# Fitting a nanobody to an HPr domain

A helical surface that mixes greasy side chains with charged and polar ones poses a chemical problem: a binder must cover the former without stranding the latter away from water. Here the surface belongs to an HPr domain-containing protein from Enterocloster, and the binder is a nanobody. All structures are computer models, and all outcomes are predicted from them rather than measured.

Target: MRTRRNAMQYLEIYFKNMEEMVDFVRRANTVEADVDLQFGHILVDAKSIQGVLAMGCGCHAKAVVHSQDPEDLERLKAKA

Starting nanobody: QVQLQESGGGSVQAGGSLTLSCAASGYTSSIILVGWFRQAPGKENEGVAAIFTSDDGTTYADSVKGRFTISRDNAKDTVYLRMNSLKPEDTAIYYCASVRRLPGGLIGPFYWGQGTQVTVSS

A model of the two together, with the target as the first chain:
Amino acid sequence: MRTRRNAMQYLEIYFKNMEEMVDFVRRANTVEADVDLQFGHILVDAKSIQGVLAMGCGCHAKAVVHSQDPEDLERLKAKA
Amino acid sequence: QVQLQESGGGSVQAGGSLTLSCAASGYTSSIILVGWFRQAPGKENEGVAAIFTSDDGTTYADSVKGRFTISRDNAKDTVYLRMNSLKPEDTAIYYCASVRRLPGGLIGPFYWGQGTQVTVSS
């Protein structure tokens, strides 16, 4: 069975503050698949704490998860 | 565990300046980020500024840009927050926090200091 390179999952996120951004990066680092964050037209590595925090909080982003495993998406969602 | 000690808090009149210090000890070579946070009565905790140990890059909350400066000692064990043009709304308990890289390349949780009070009167 061939894994398709363009098979992706998406998660819309609002980062209220810096703590939420860092917490997201921590969660992304538990996911084996590549994860990117899209801030408007800018794409950053979601596993890079410096890259993500450079974008600033108080903003919307879209996580791009490079897998079809639902558990990867679940690991990125904020815990209640 | 990383240990953080804040200092430099106090009372000042609006328009004044203060400099906060955050001295770190324990596992300091693995720290990747040091930040300042604040909490005013009845408000949520707000990230104010952060500095990255890799290149001393900085980021600031919009509410403090142009007034506050975060910097790091050459010894890299102390981080400062220079606060200028202080306003009554800057009144809060200010906390230093750090994040370190854990074994296996994982990113650890925030480790927090105990806080220092800043009071700005009109």
């Amino acid at each position: 069975m061939r894994t398709r390179r363009n098979a992706m999952q998406y998660l819309e996120i609002y980062f209220k503050n810096m703590e939420e951004m860092v917490d997201f990066v921590r969660r992304a680092n538990t996911v084996e698949a590549d994860v990117d964050l899209q801030f408007g037209h800018i794409l950053v590595d979601a596993k890079s704490i410096q890259g993500v925090l450079a974008m600033g909080c108080g903003c919307h982003a879209k996580a791009v998860v490079h897998s079809q495993d639902p558990e990867d998406l679940e690991r990125l969602k904020a815990k209640a | 565990q990383v240990q953080l000690q804040e200092s430099g808090g106090g009372s000042v009149q609006a328009g004044g300046s203060l400099t906060l210090s955050c001295a770190a000890s324990g596992y300091t070579s693995s720290i990747i980020l040091v930040g300042w946070f604040r909490q005013a009565p009845g408000k949520e905790n707000e990230g104010v500024a952060a500095i990255f140990t890799s290149d001393d890059g900085t980021t600031y909350a919009d509410s403090v840009k142009g007034r506050f400066t975060i910097s790091r000692d050459n010894a890299k064990d102390t981080v400062y927050l220079r606060m200028n043009s202080l306003k009554p709304e800057d009144t809060a308990i200010y906390y230093c926090a750090s994040v370190r890289r854990l074994p296996g390349g994982l990113i650890g949780p925030f480790y927090w200091g105990q806080g220092t009070q800043v009071t700005v009167s009109s």

Numbering runs sequentially along each chain, not by an antibody scheme. Every swap is in the binder, and every mutant is built from and compared with the incumbent, the best design so far.

## 1. Gly108 to Trp, Phe110 to Gln

In the binder's CDR3 loop, Gly108 makes a backbone hydrogen bond to target Arg26, and Phe110 rests against target Glu19 and Val22. What happens when the first gains a ring and the second loses one?

Result: A large predicted loss. The model finds no reliable placement for the mutant. Crowding at 108 or lost nonpolar contact at 110 could be responsible.

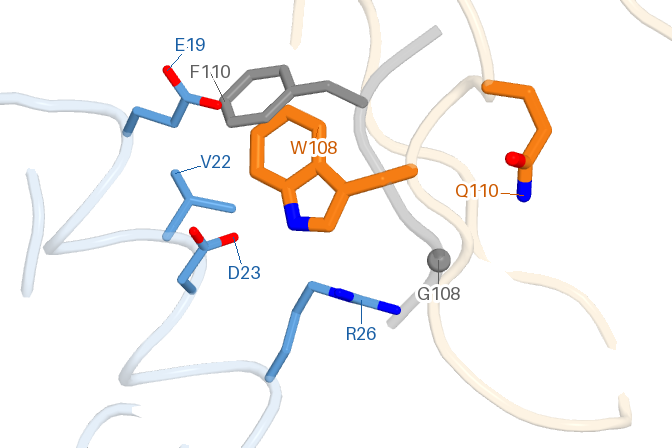
Gly108 to Trp and Phe110 to Gln, overlaid on the earlier pose near target Glu19, Val22 and Arg26, with old side chains gray, new ones orange and target residues blue. Each close-up shows one of several predicted models, with close polar atoms joined by dashes; the text counts only contacts that most of the models share.

## 2. Phe52 to Ile

Phe52, in CDR2, lies against target Ile49, Gln50 and Leu53. Can a branched aliphatic side chain stand in for it?

Result: The prediction is essentially unchanged. Ile52 keeps only the Gln50 contact, and binder Pro109 slips off target Arg26. The ring appears dispensable, at least when its replacement is hydrophobic.

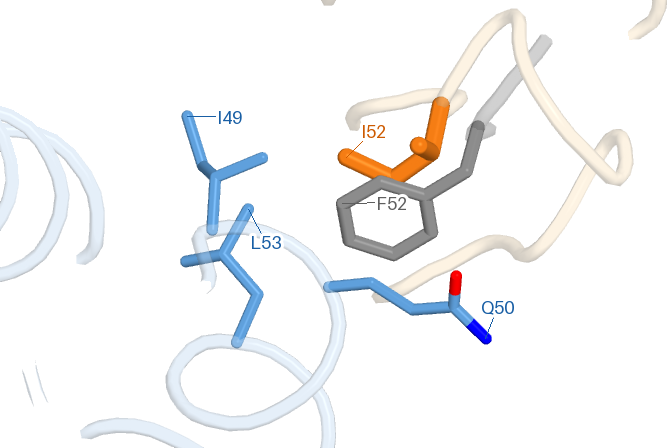
Phe52 to Ile beside target Ile49, Gln50 and Leu53.

## 3. Leu33 to Gly, Pro109 to Gly

Leu33 in CDR1 touches target Ile49, while Pro109 in CDR3 leans on target Arg26. How does the binder fare with glycine at both?

Result: The predicted loss is large, and the docking becomes uncertain. Glycine removes packing surface and loosens the backbone, which could matter at either position.

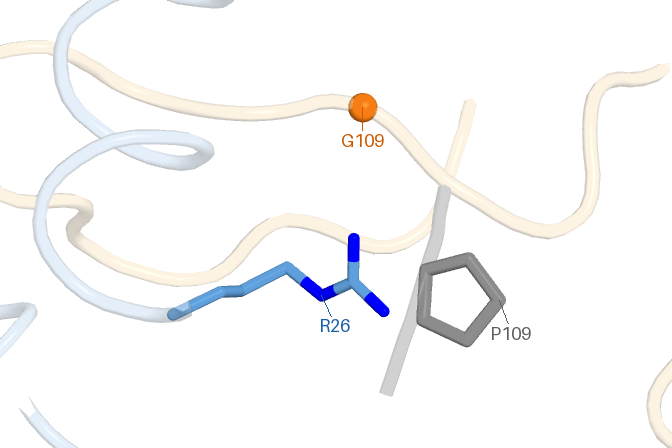
Pro109 to Gly, overlaid on the earlier pose near target Arg26.

## 4. Gly108 to Met, Pro109 to Glu, Phe110 to Ile

These CDR3 neighbors together engage target Arg26, Glu19 and Val22. What does rewriting the whole stretch do?

Result: It brings a large predicted loss, with no dependable binding geometry. Glutamate could in principle pair with Arg26, but any such benefit is apparently outweighed. The swaps cannot be judged separately.

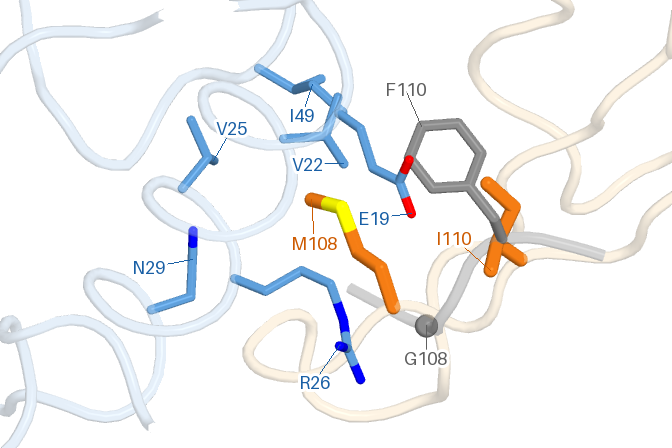
Phe110 to Ile and Gly108 to Met, overlaid on the earlier pose near target Glu19, Val22 and Arg26.

## 5. Gly105 to Thr, Leu106 to Pro

Both CDR3 residues only graze target Asn29. Does it matter if their backbone is more constrained?

Result: There is no appreciable predicted change. Thr105 makes no lasting contact, Pro106 settles against Asn29, and binder Ile107 reaches target Ile49, while Pro109 leaves Arg26. The contacts gained and lost may roughly cancel.

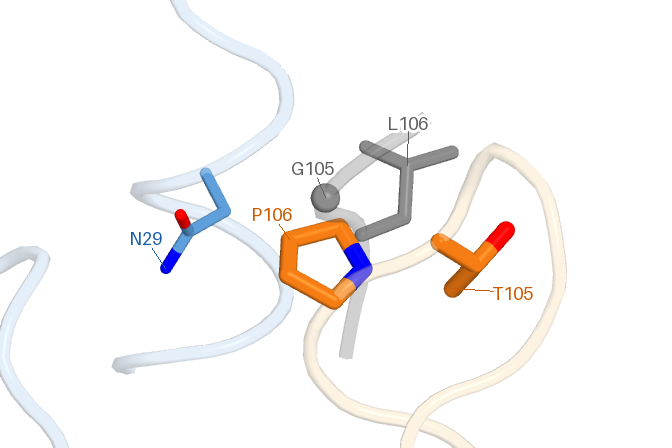
Leu106 to Pro and Gly105 to Thr near target Asn29.

## 6. Arg100 to Val, Leu106 to Arg, Pro109 to Gly

Within CDR3, Arg100 has no regular partner on the target, Leu106 brushes Asn29, and Pro109 contacts Arg26. What follows from moving a positive charge and removing the proline?

Result: A large loss is predicted, and no convincing complex forms. Both mutants carrying Gly109 fare badly, hinting that proline braces the loop, though neither isolates that swap.

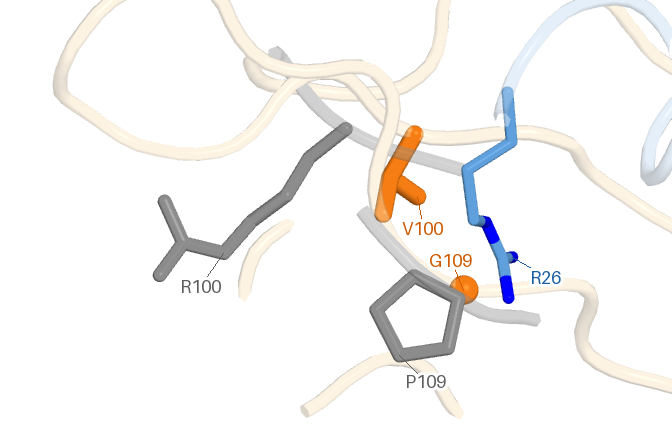
Pro109 to Gly and Arg100 to Val, shown with target Arg26.

## 7. Phe52 to Gln, Ile107 to Ser, Gly108 to Tyr

Phe52 covers target Ile49, Gln50 and Leu53. Ile107 lies against target Arg26 and Asn29 and, like Gly108, hydrogen-bonds to Arg26 through its backbone. Can polar groups and a relocated ring serve here?

Result: The mutant suffers a large predicted loss and cannot be placed with confidence. Stripping hydrophobic surface from CDR2 and CDR3 may contribute, as may bulk at 108.

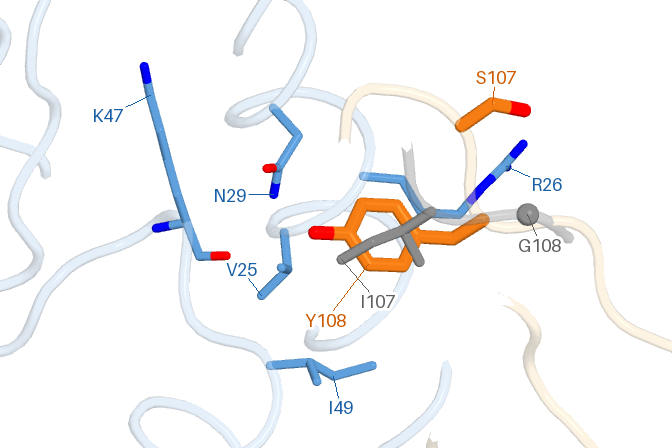
Ile107 to Ser and Gly108 to Tyr, overlaid on the earlier pose near target Arg26, Asn29 and Ile49.

## 8. Phe110 to Gln

Phe110 spans target Glu19 and Val22. What does a polar amide do here on its own?

Result: This single swap produces a large predicted loss, leaving the binder's position unresolved. Glutamine probably cannot replace a broad nonpolar face against Val22 and the carbon chain of Glu19. This swap alone could account for mutant 1.

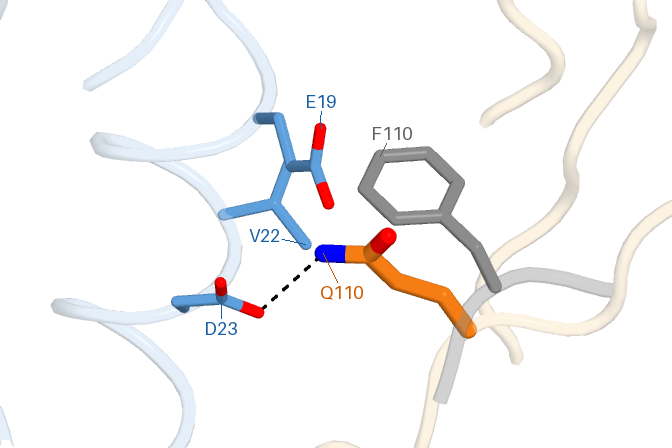
Phe110 to Gln beside target Glu19, Val22 and Asp23.

## 9. Val99 to Thr, Arg100 to Val, Ile107 to Val

In CDR3, Val99 skims target Val22 and Ile49, Arg100 holds no stable contact, and Ile107 meets target Arg26 and Asn29. How much do two conservative swaps and a lost charge matter?

Result: Together they give a large predicted loss, without a trustworthy pose. A shorter side chain at 107 may pack less well, or the other swaps may reshape the loop from its base.

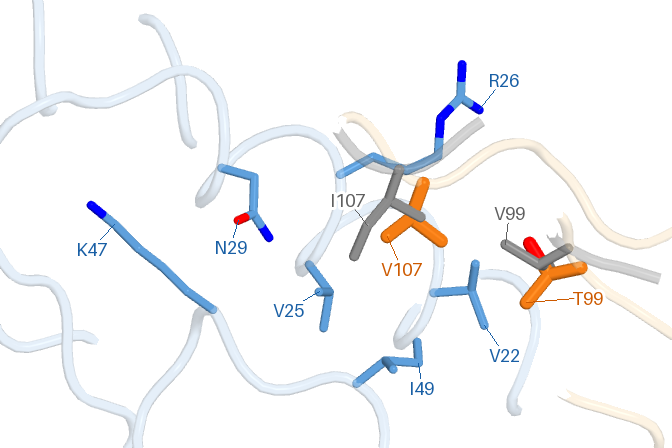
Ile107 to Val and Val99 to Thr near target Val22, Arg26, Asn29 and Ile49.

## 10. Phe52 to Asn, Gly105 to Lys

Phe52 sits on target Ile49, Gln50 and Leu53, and Gly105 just reaches target Asn29. What do a small amide and a lysine offer?

Result: The model predicts a large loss and settles on no clear arrangement. Unlike isoleucine, asparagine is poorly suited to covering greasy neighbors. Lysine might also be repelled by target Arg26, so the cause remains open.

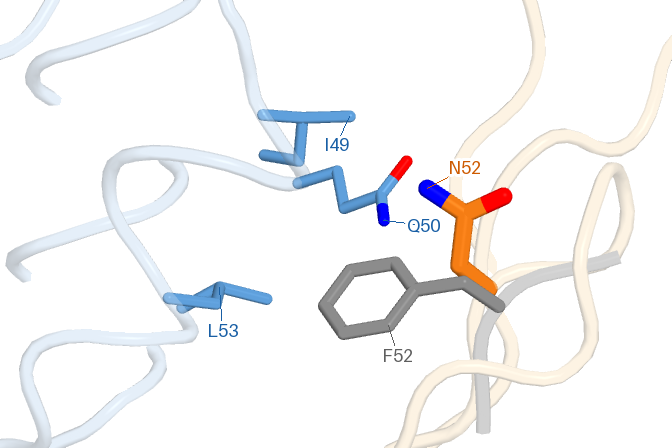
Phe52 to Asn beside target Ile49, Gln50 and Leu53.

## 11. Ile107 to Tyr

Ile107 nestles against target Arg26 and Asn29, with a backbone hydrogen bond to the arginine. How does an aromatic ring fit here?

Result: A plain predicted loss. Tyr107 keeps the hydrogen bond and touches target Val25, Asn29 and Ile49, but stops packing against Arg26. Binder Gly108 also loses its bond to Arg26, suggesting that the wider reach costs the loop its close fit.

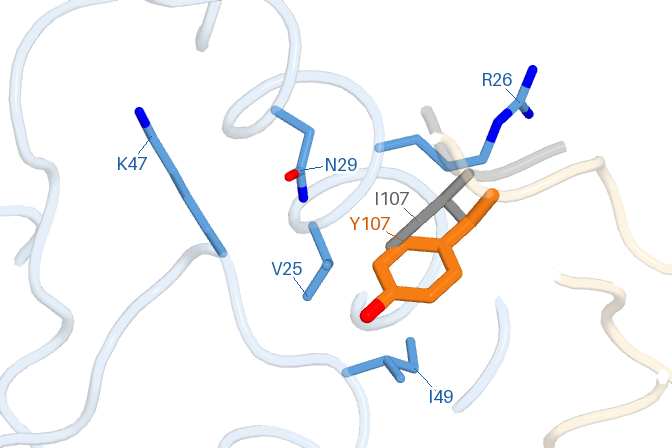
Ile107 to Tyr among target Val25, Arg26, Asn29 and Ile49.

## 12. Phe52 to Glu, Gly108 to Phe

Phe52 contacts target Ile49, Gln50 and Leu53, while Gly108's backbone bonds to target Arg26. What if the first becomes acidic and the second aromatic?

Result: The outcome is a large predicted loss, with no credible docking. Burying a charge against hydrocarbon is generally costly, and a ring at 108 may not fit. Either could suffice.

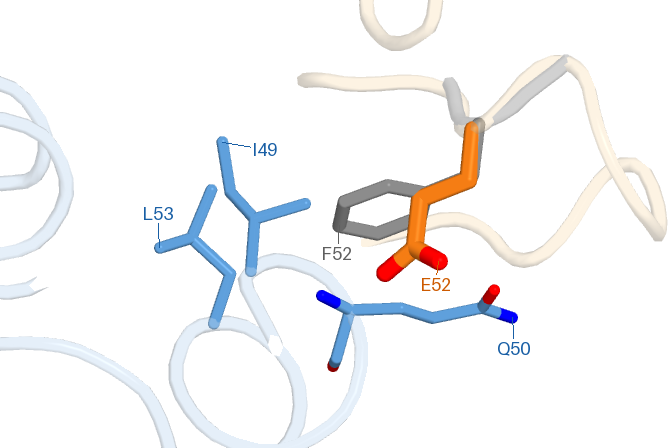
Phe52 to Glu, overlaid on the earlier pose near target Ile49, Gln50 and Leu53.

## 13. Ala50 to Gly

The methyl group of CDR2's Ala50 meets target Met18. Does one carbon make a difference?

Result: Removing it causes a plain predicted loss. Gly50 has no consistent contact with the target, so the swap probably leaves a gap beside the methionine.

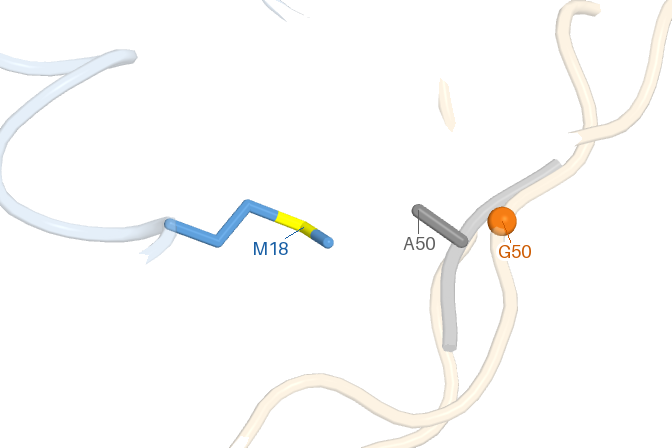
Ala50 to Gly beside target Met18.

## 14. Gly108 to Tyr

Gly108 engages target Arg26 through its backbone. What does a side chain do here with everything else unchanged?

Result: The predicted loss is large, and the complex is no longer well defined. Every mutant with a bulky residue at 108 behaves this way. The loop likely needs glycine's small size or its unusual backbone angles.

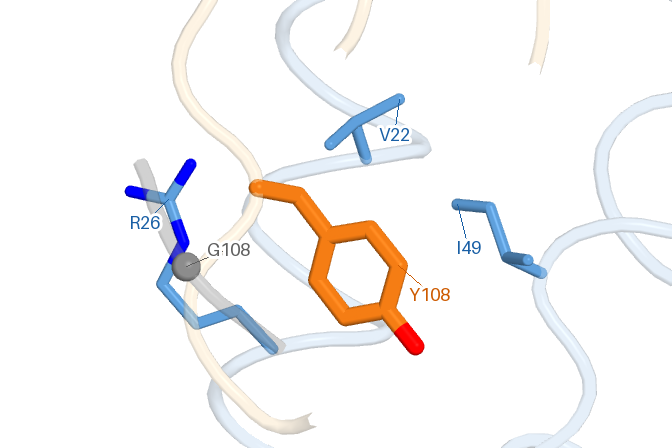
Gly108 to Tyr near target Val22, Arg26 and Ile49.

## 15. Ser29 to Asp, Asp55 to Asn

Binder Ser29, in CDR1, has no persistent target contact, and Asp55 in CDR2 hydrogen-bonds to target Gln50. What comes of shifting a negative charge between these loops?

Result: A plain predicted gain makes this mutant the incumbent. Asn55 keeps the hydrogen bond, and Asp29 stays clear of the target. A neutral amide may be easier to bury than a carboxylate, but the contacts do not explain the gain or show which swap matters.

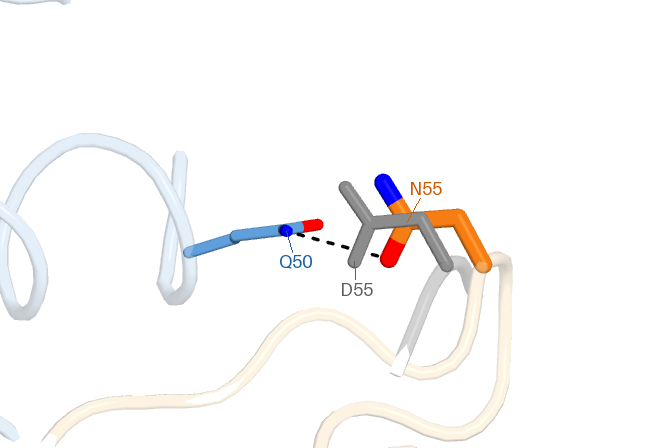
Asp55 to Asn beside target Gln50.

## 16. Ala50 to Val

In the new incumbent, Ala50 makes only faint contact with target Met18. What do two extra carbons do?

Result: They yield a plain predicted gain, and Val50 is carried forward. It lightly touches target Met18 and Leu53, although framework Phe37 of the binder loses its Met18 contact. The order glycine, alanine, valine suggests a benefit from filling nonpolar space, even though the contacts are slight.

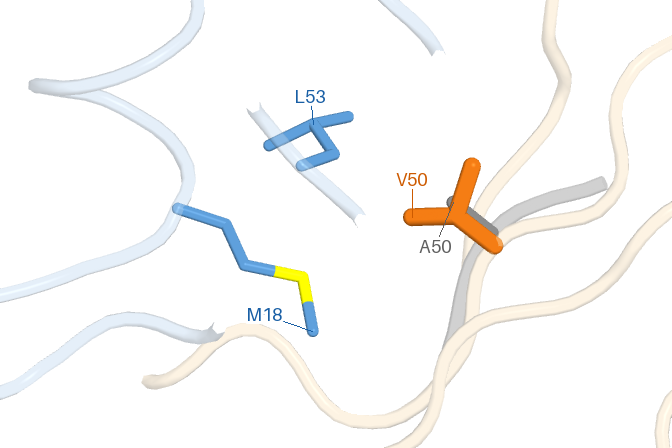
Ala50 to Val near target Met18 and Leu53.

## 17. Leu33 to Met, Gly57 to Tyr, Thr59 to Val

Leu33 rests on target Ile49. In CDR2, Gly57 grazes target Gln50, and Thr59 skims target Met18, Leu53 and Ala54. How does this patch respond to a flexible chain, a ring and one less hydroxyl?

Result: The trio earns a plain predicted gain and joins the incumbent. Met33 and Val59 both press on Leu53, and Tyr57 covers Gln50 and Ala54. Binder positions 32 and 33 give up Ile49. Fuller burial around Leu53 is a plausible reason, but no single swap can take the credit.

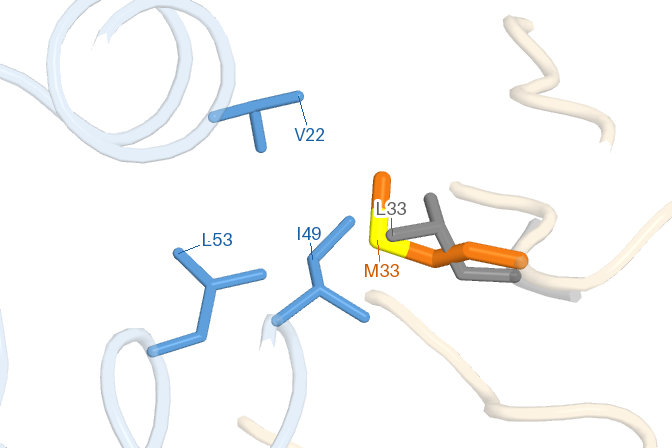
Leu33 to Met near target Val22, Ile49 and Leu53.

## 18. Ile107 to Met

Ile107 still touches target Arg26 and Asn29 and bonds to Arg26 through its backbone. What does an unbranched hydrophobic chain do instead?

Result: Methionine gives a plain predicted loss. It contacts target Val25, Arg26 and Ile49, but the backbone bond and the Asn29 contact disappear, and binder Pro109 leaves Arg26. As with tyrosine, a longer side chain seems to disturb the hold on the arginine.

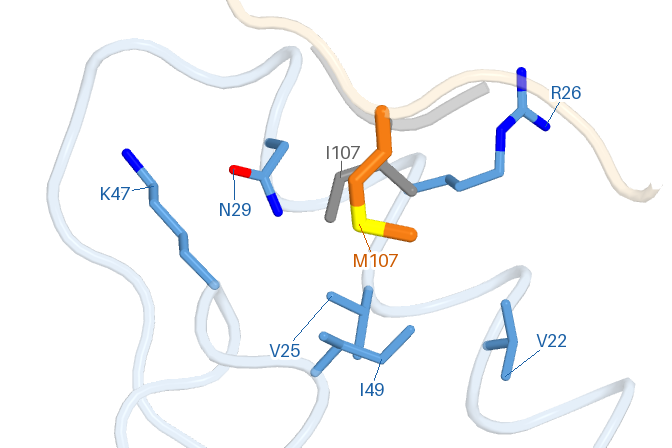
Ile107 to Met among target Val25, Arg26, Asn29 and Ile49.

## 19. Phe110 to His

Phe110 remains against target Glu19 and Val22. Can a smaller, polar aromatic ring do its job?

Result: A large predicted loss follows, and the binding mode is uncertain. Taken with glutamine, this suggests that the position needs hydrophobic surface, and that a flat ring alone is insufficient.

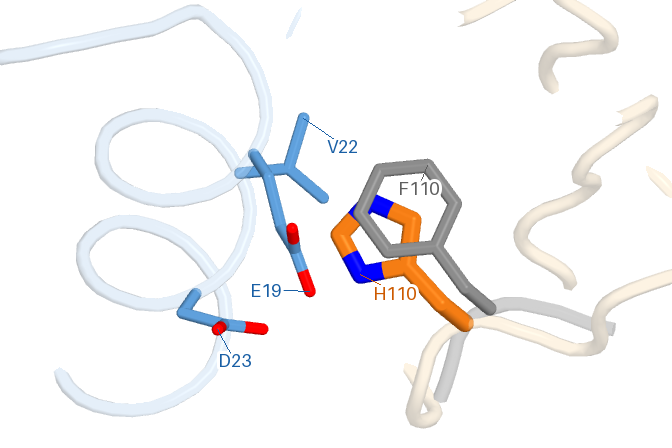
Phe110 to His beside target Glu19, Val22 and Asp23.

## What this target wants from a binder

The best design is mutant 17, which carries Asp29, Met33, Val50, Asn55, Tyr57 and Val59. It shows a large predicted gain over the start, with a confidently modeled interface.

Final nanobody: QVQLQESGGGSVQAGGSLTLSCAASGYTDSIIMVGWFRQAPGKENEGVAVIFTSNDYTVYADSVKGRFTISRDNAKDTVYLRMNSLKPEDTAIYYCASVRRLPGGLIGPFYWGQGTQVTVSS

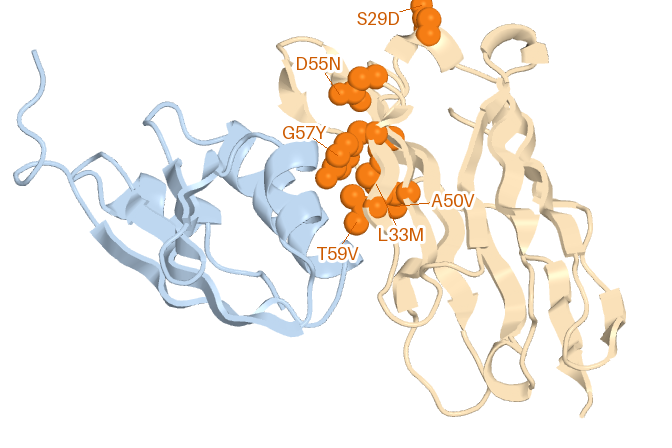
The final complex, with the target pale blue, the binder pale orange and side chains that differ from the start as orange spheres.

In CDR3, the predictions favor keeping Ile107, Gly108, Pro109 and Phe110. Ile107 and Gly108 offer backbone hydrogen bonds to target Arg26, Pro109 rests against it, and Phe110 lays a nonpolar ring across target Glu19 and Val22. The case for proline is less direct, since it is never changed alone. From the framework, Glu44 forms a salt bridge with target Lys16 and Trp112 touches Glu19, though neither is varied.

Around target Met18, Ile49, Gln50, Leu53 and Ala54, the predictions favor fuller hydrophobic cover: valine at binder position 50, phenylalanine or isoleucine at 52, and Met33, Tyr57 and Val59 as a set. Position 55 supplies a hydrogen bond to target Gln50, with asparagine favored in combination with Asp29.

The predictions argue against bulk at 108, polar replacements at 110, longer side chains at 107 and glycine at 50. Polar residues at 52 are also suspect, although they appear only alongside other swaps. Above all, the models disfavor new contacts that come at the cost of the backbone's hold on target Arg26.